# Designing a minibinder against a type III secretion system chaperone

The target was a type III secretion system chaperone from Roseobacteraceae.

Target sequence: MTFNDTLTMLIRAFDLTQAEALDSGEMVYSFGGDQPFGAMAFPNDTLRLHVPLAVEASEELALSRLLEANCLGVETGSARIAQNPDGAGLAMIDFIVLDGLDVDQLQLRIIDLLLYADFWDTQGAEILWQGAPVMPDFSDMTTIRV

Starting minibinder: MRQYRFLIEDTEERRRFLEVREEDGRVFARSIIEFADGSVEEQEWEVQSKPGARAILALVDAALERER

The predicted pose of the binder on its target:
Amino acid sequence: MTFNDTLTMLIRAFDLTQAEALDSGEMVYSFGGDQPFGAMAFPNDTLRLHVPLAVEASEELALSRLLEANCLGVETGSARIAQNPDGAGLAMIDFIVLDGLDVDQLQLRIIDLLLYADFWDTQGAEILWQGAPVMPDFSDMTTIRV
Amino acid sequence: MRQYRFLIEDTEERRRFLEVREEDGRVFARSIIEFADGSVEEQEWEVQSKPGARAILALVDAALERER
Repeated sequence: MTFNDTLTMLIRAFDLTQAEALDSGEMVYSFGGDQPFGAMAFPNDTLRLHVPLAVEASEELALSRLLEANCLGVETGSARIAQNPDGAGLAMIDFIVLDGLDVDQLQLRIIDLLLYADFWDTQGAEILWQGAPVMPDFSDMTTIRV
Repeated sequence: MRQYRFLIEDTEERRRFLEVREEDGRVFARSIIEFADGSVEEQEWEVQSKPGARAILALVDAALERER
């Protein structure tokens, strides 16, 4: 399945509305006019999907937590969280190789992407702030040595 | 209540299932990851975005229609 065939199928099957073309060449679409996502062709029949996130993370601890989430893959599904260039915020990004992929598998990857984007925009914020280390009070634990 | 379970990933490193559940207009996700060493990670959350929930259910319904 080629990128153009895949994109045509998605637009038709899911009533996607093109919202805007970005300066990067990425095309932004939406489900029902209100759930945005971006799609871009990459070499070797690879589709890059991009869902913008409303959650913001600029503090070093929060960014470190995002790197950990990307490393383990437990809290991001098949995708990863990335910081867009030029201060455009955070996004969930997935790269999907289309060779050998059927439409049902592609749909499941998109469902997965949207579910985790919602997780990070709503409940994932607690993970970012709760990731701060809790330092024990060593003043009570100091041992006096001879 | 409607509940659907999908096998999303099946590799040497892990097997991952995604469950989508609709109950009284609320949508829930459950992710289950089985690792090669036998450990299991599980997460559940409620989809809070109304636009997101509508898109997710539309995608699920479309996938189920093709399995008929």

All structures and outcomes here were computed, and none was measured experimentally.

## The binder's sheet and the loop beside target D118

With F6Q/Q48S/A62P, predicted affinity was neither gained nor lost. In a shifted pose, binder Q6 still lay against target L108. The loop's S48 gave up target T122 but kept its backbone hydrogen bond to D118 and added another, while P62 in the helix lost target F14. These changes may have cancelled, and the starting design was kept.

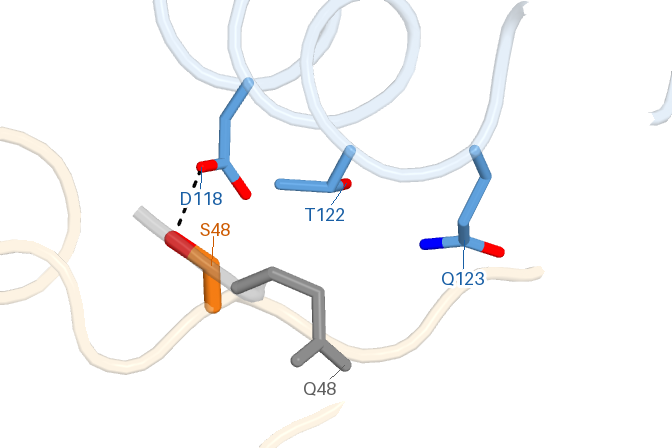
Q48S beside target D118, T122 and Q123, with the old side chain gray, the new one orange and target residues blue. Each close-up shows one of several predicted models, with close polar atoms joined by dashes; the description keeps to bonds found in a majority of the models.

R14Y/S31Y/R54K seemed to hurt modelled binding badly, leaving no reliable pose. Binder R14 had hydrogen-bonded to the backbone of target G73, S31 had bonded to target Y116, and R54 had paired with target D34. Tyrosine may have been too bulky for the serine's place, though any of the three could have been responsible.

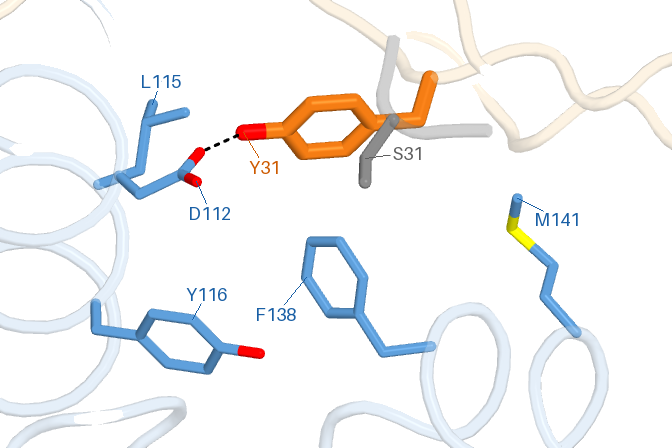
S31Y with target D112, L115 and Y116.

R16S/Q48D/R66T, compared with the starting design, was predicted to be far weaker and could not be placed confidently. It removed the arginines that paired with target D112 and D104 and put an acid beside D118, all plausibly unwelcome on this acidic surface.

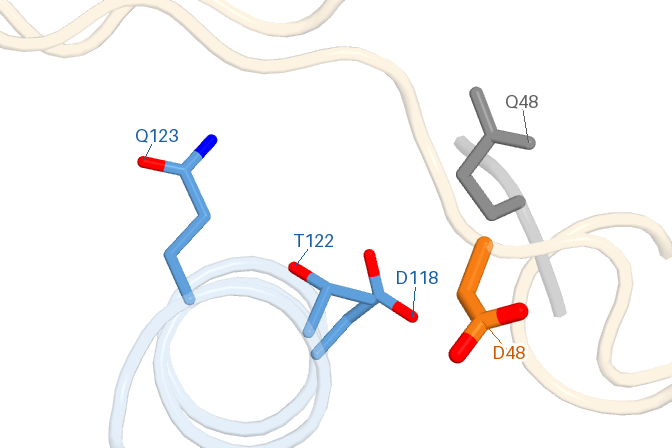
Q48D with target D118, T122 and Q123.

As a result of R14V/E46Q/A55G, much predicted affinity was lost, along with any dependable pose. Valine could not reproduce arginine's reach to the target backbone, and binder E46 had only grazed the target. Glycine removed the methyl that rested on target F31 and Q35 and may have loosened the binder's helix.

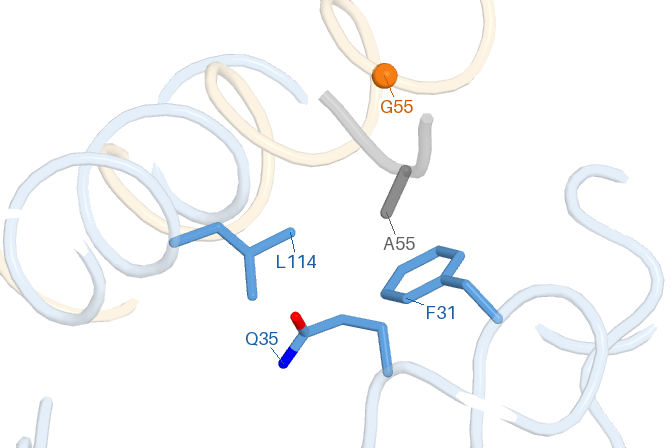
A55G near target F31, Q35 and L114, with the variant laid onto the earlier pose.

## Nonpolar contacts along target L108 to F119

L18N/V47A/P51I appeared very damaging to computed binding, and its placement was uncertain. Binder L18, on the second strand, had packed against target D112 and L115, V47 against D118, and P51 against D34 and Q35. Asparagine would be a poor partner for the greasy L115, although its effect was not isolated.

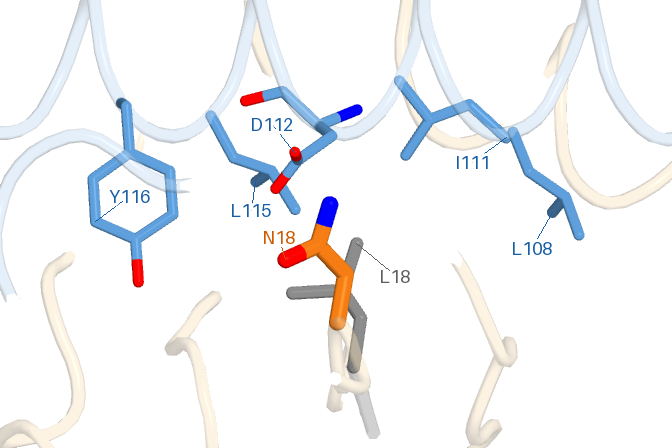
L18N near target D112, L115 and Y116, with the variant laid onto the earlier pose.

I8R/L18K/L59I came out far weaker than the starting design in the prediction, without a trustworthy pose. Positive charges replaced nonpolar groups lying on target L108 and L115, where burying them would probably be costly. Isoleucine also changed the shape of a helix residue that had fitted among target F14, F31, I110 and I111.

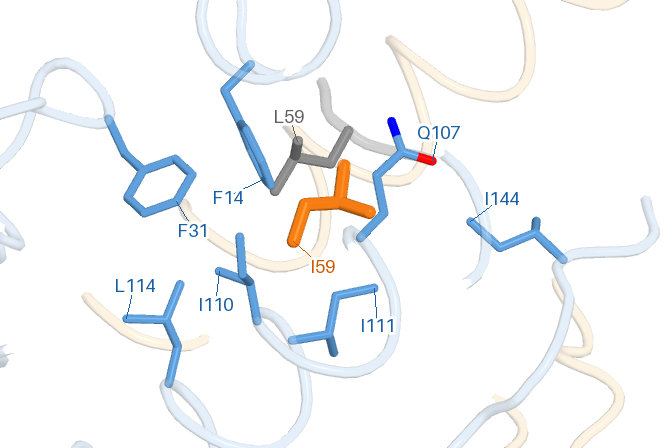
L59I with target F14, F31, I110 and I111.

S49L/A55S/A58S left predicted affinity about where it was, and was not carried forward. Binder L49 traded a backbone hydrogen bond to target D118 for packing, S55 still touched target F31, and S58 lost only a glancing contact with F14. Serine was evidently tolerated at these helix positions.

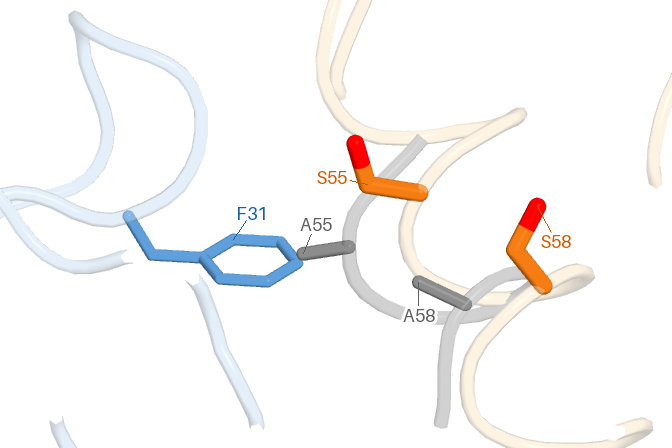
A55S and A58S near target F31, with the old binder laid onto the new pose.

I8F/E41I/W45V seemed to hurt binding severely in the model, and no convincing pose emerged. Binder I8 and E41 had touched target L108 and V74, respectively. The likeliest loss was W45 on the fourth strand, which had covered target L115, Y116, F119 and Q123 and hydrogen-bonded to the L115 backbone. Valine offers neither that area nor a side-chain donor.

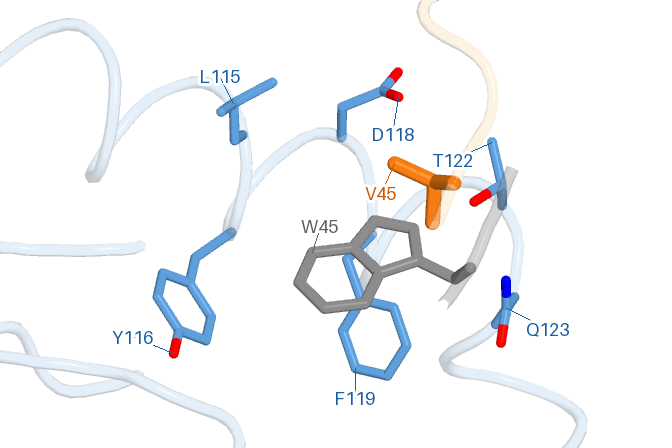
W45V with target L115, Y116, F119 and Q123.

## The edges of the site, from target S78 to D118

R16I/S49A/R54K, set against the starting design, was far weaker by prediction and had no settled pose. Isoleucine could not replace R16's salt bridge to target D112 or its hydrogen bond to S78. The other substitutions looked milder, since binder S49 bonded through its backbone and lysine kept the charge, but R54K had also appeared in an earlier steep decline.

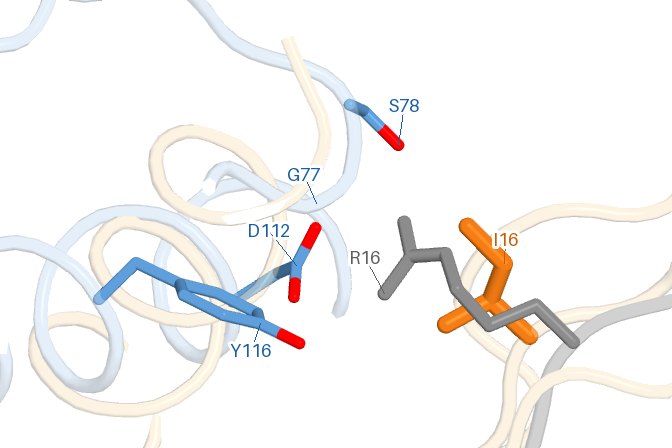
R16I near target G77, S78 and D112, with the variant laid onto the earlier pose.

With I8M/A55P/A62Y, predicted affinity fell sharply and the pose became unreliable. Proline probably disturbed the binder's helix where it met target F31, and tyrosine may have crowded target F14. Binder I8, beside target L108, had again been replaced in a much poorer variant, though never alone.

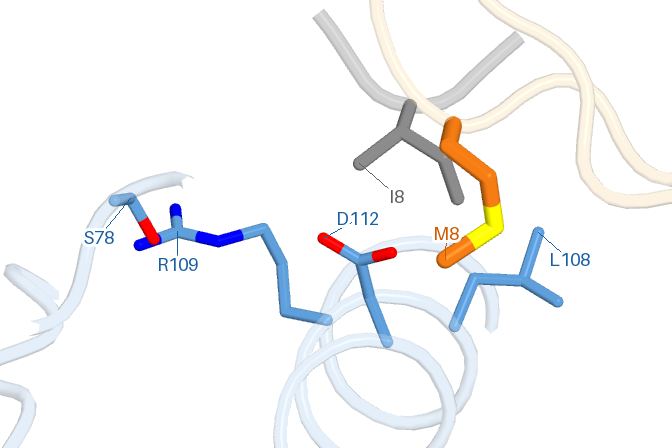
I8M with target L108, R109 and D112.

L7E/Q48N/A55S seemed to help predicted binding and became the best design so far. Binder E7 made no lasting contact, N48 kept the backbone bond to target D118 but left T122, and S55 only brushed F31. The pose shifted, letting binder Q43 bond to the target V74 backbone and W45 to D118, while G52 lost its bond to target Q35. The substituted residues' own contacts did not explain the gain.

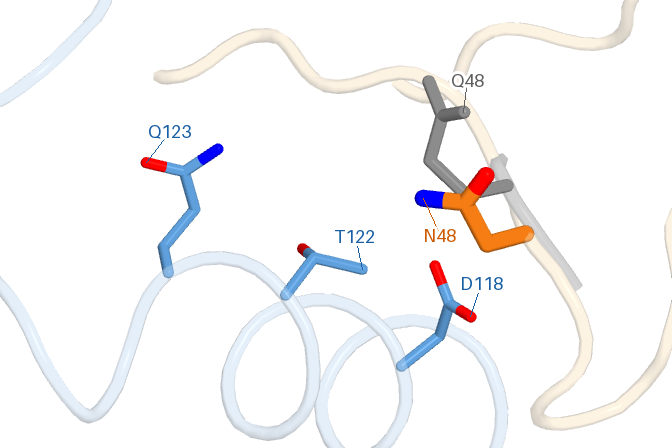
Q48N with target D118, T122 and Q123.

## The target's V74 loop and the ends of the binder's helix

R14H/Q43W/K50Y was computed to be far weaker than the best design so far. Histidine lost R14's bonds to the backbone of target G73 and G77, and W43 packed on target V74 and E75 without the glutamine's hydrogen bond. Binder K50, at the start of the helix, had bonded to target D118 and formed a salt bridge with D121, whereas tyrosine held on to nothing. Losing these polar links probably outweighed the new packing.

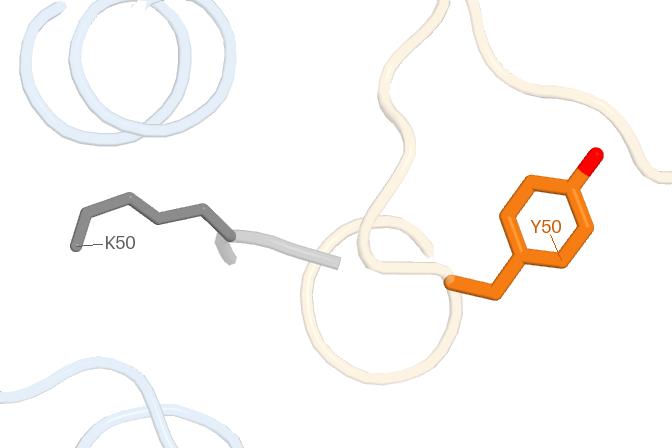
K50Y, with the old binder laid onto the new pose and no target residue close enough to draw.

As a result of E46L/R66N/E67I, predicted affinity was lost. Binder positions 46 and 67 had been marginal contacts, but R66, at the helix's far end, had paired with target D104 and bonded to Q107. The shorter, neutral asparagine did neither, and binder K50 also lost some contacts.

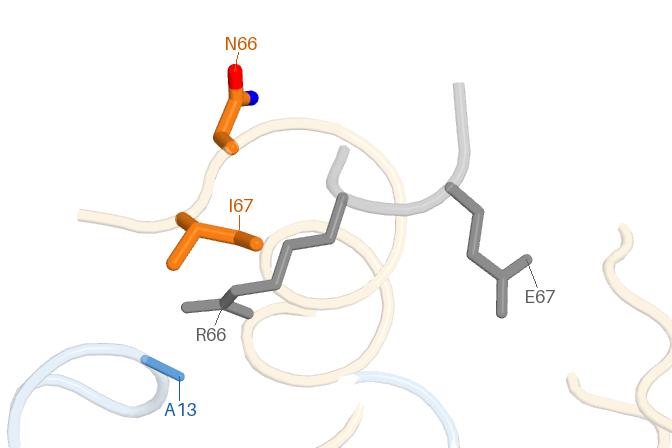
R66N and E67I near target A13, with the old binder laid onto the new pose.

R14N/R30N/E46D looked very harmful to modelled binding. Binder position 30 stayed off the target and 46 remained peripheral, but N14 lost the bonds to target G73 and G77. The pose moved, and binder R16 and Q43 lost hydrogen bonds too. Every replacement of R14 had accompanied a large drop, suggesting that arginine's long reach mattered.

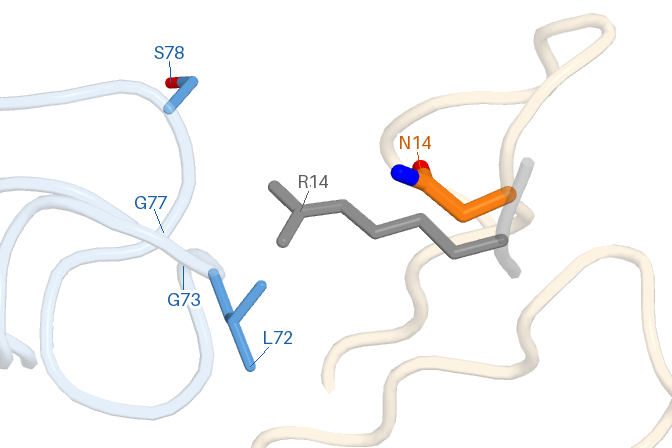
R14N with target L72, G73, G77 and S78.

Y4F/F35Y/P51S was predicted to be weaker than the best design so far, which was retained. The aromatic swaps hardly involved the target. Binder S51 exchanged proline's packing on target L114 for a backbone bond to G32, while V47 lost target L115 and K50 lost Q35 and P52. Proline may have helped hold the start of the helix in place.

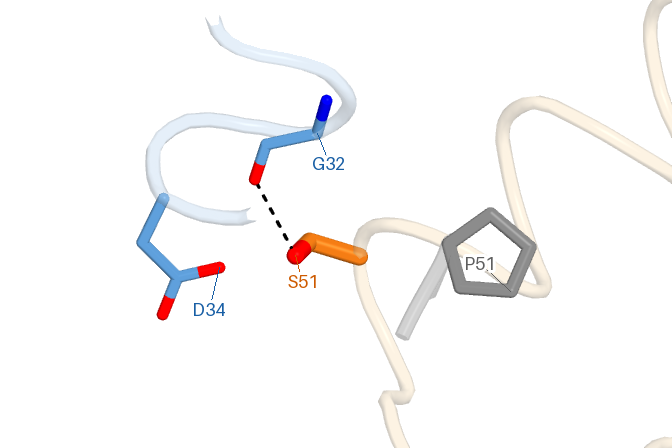
P51S near target G32 and D34, with the old binder laid onto the new pose.

## Target E75 and the patch around F31 and I111

With Q43R/S55L/I56S, a great deal of predicted affinity was gained, making this the best design so far. Binder R43 formed a salt bridge with target E75 while staying against F119. Where serine had scarcely reached target F31, L55 packed on F14, F31 and I111, and the smaller S56 eased away from L115 as the pose shifted. Charge pairing and better nonpolar filling were both plausible causes, but they could not be separated.

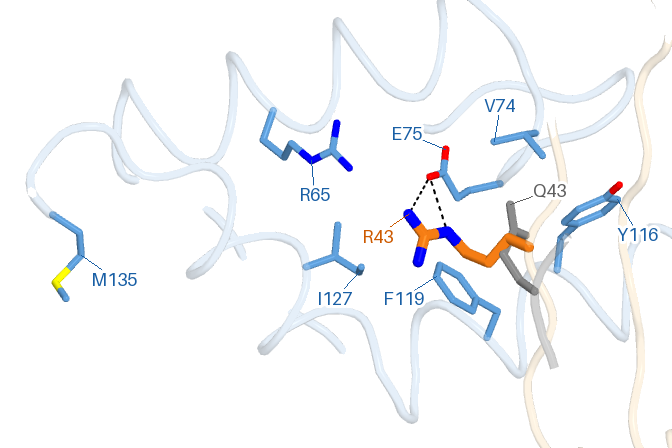
Q43R with target V74, E75 and F119.

R16W/E46S/S49N seemed to hurt computed binding greatly, giving no credible pose, and was set aside. Binder E46 was peripheral and S49 lay on target D118. R16 had paired with target D112 and bonded to Y116, despite the like charge of target R109 nearby. As with serine and isoleucine, losing that salt bridge was a likely cause.

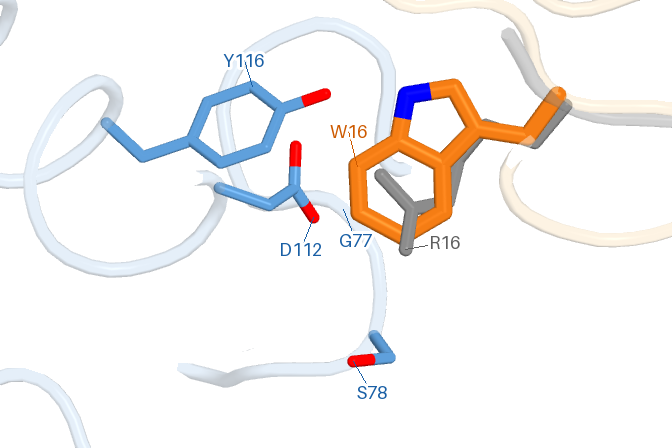
R16W near target D112 and Y116, with the variant laid onto the earlier pose.

D10E/G52L/L59Y, against the best design so far, was predicted to be stronger and was carried forward. Binder E10 stayed off the target. Glycine had only skimmed target L115, whereas L52 packed on F31, L114, L115 and D118. Y59 kept the leucine's contacts with target L108 and I111 and hydrogen-bonded to Q107. Both helix substitutions suited a nonpolar patch with a polar rim, and either may have supplied the gain.

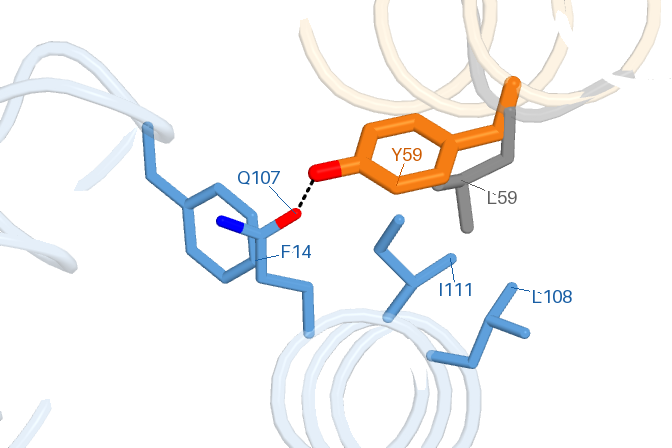
L59Y with target Q107, L108 and I111.

## What this target wants from a binder

The best design overall carried L7E/D10E/Q43R/Q48N/G52L/A55L/I56S/L59Y. It had a confidently modelled interface and was predicted to bind far better than the start.

Final sequence: MRQYRFEIEETEERRRFLEVREEDGRVFARSIIEFADGSVEEREWEVNSKPLARLSLAYVDAALERER

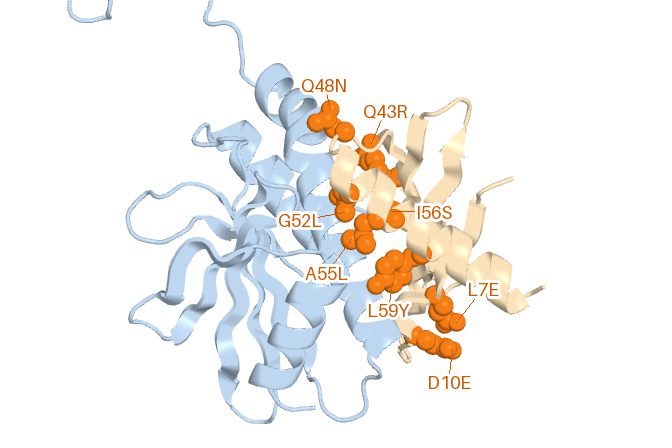
The final complex, with the target pale blue, the binder pale orange and side chains that differ from the start as orange spheres.

The predictions favored a nonpolar centre covering target F14, F31, I111, L114, L115 and F119. The binder supplied it with leucines at 18, 52 and 55, tryptophan at 45, and a tyrosine at 59 that also bonded to target Q107. Around that centre they favored long, positive side chains: binder R14 for the target backbone around G77, R16 for D112 and R43 for E75. They also favored keeping binder I8, S31, K50, P51 and R66, with a neutral polar residue at 48 and the loop's backbone bonded to target D118.

The predictions argued against removing those arginines, making position 18 polar, shrinking W45, adding an acid at 48, or putting glycine or proline at 55. Because every variant combined substitutions, each of these preferences remains an inference.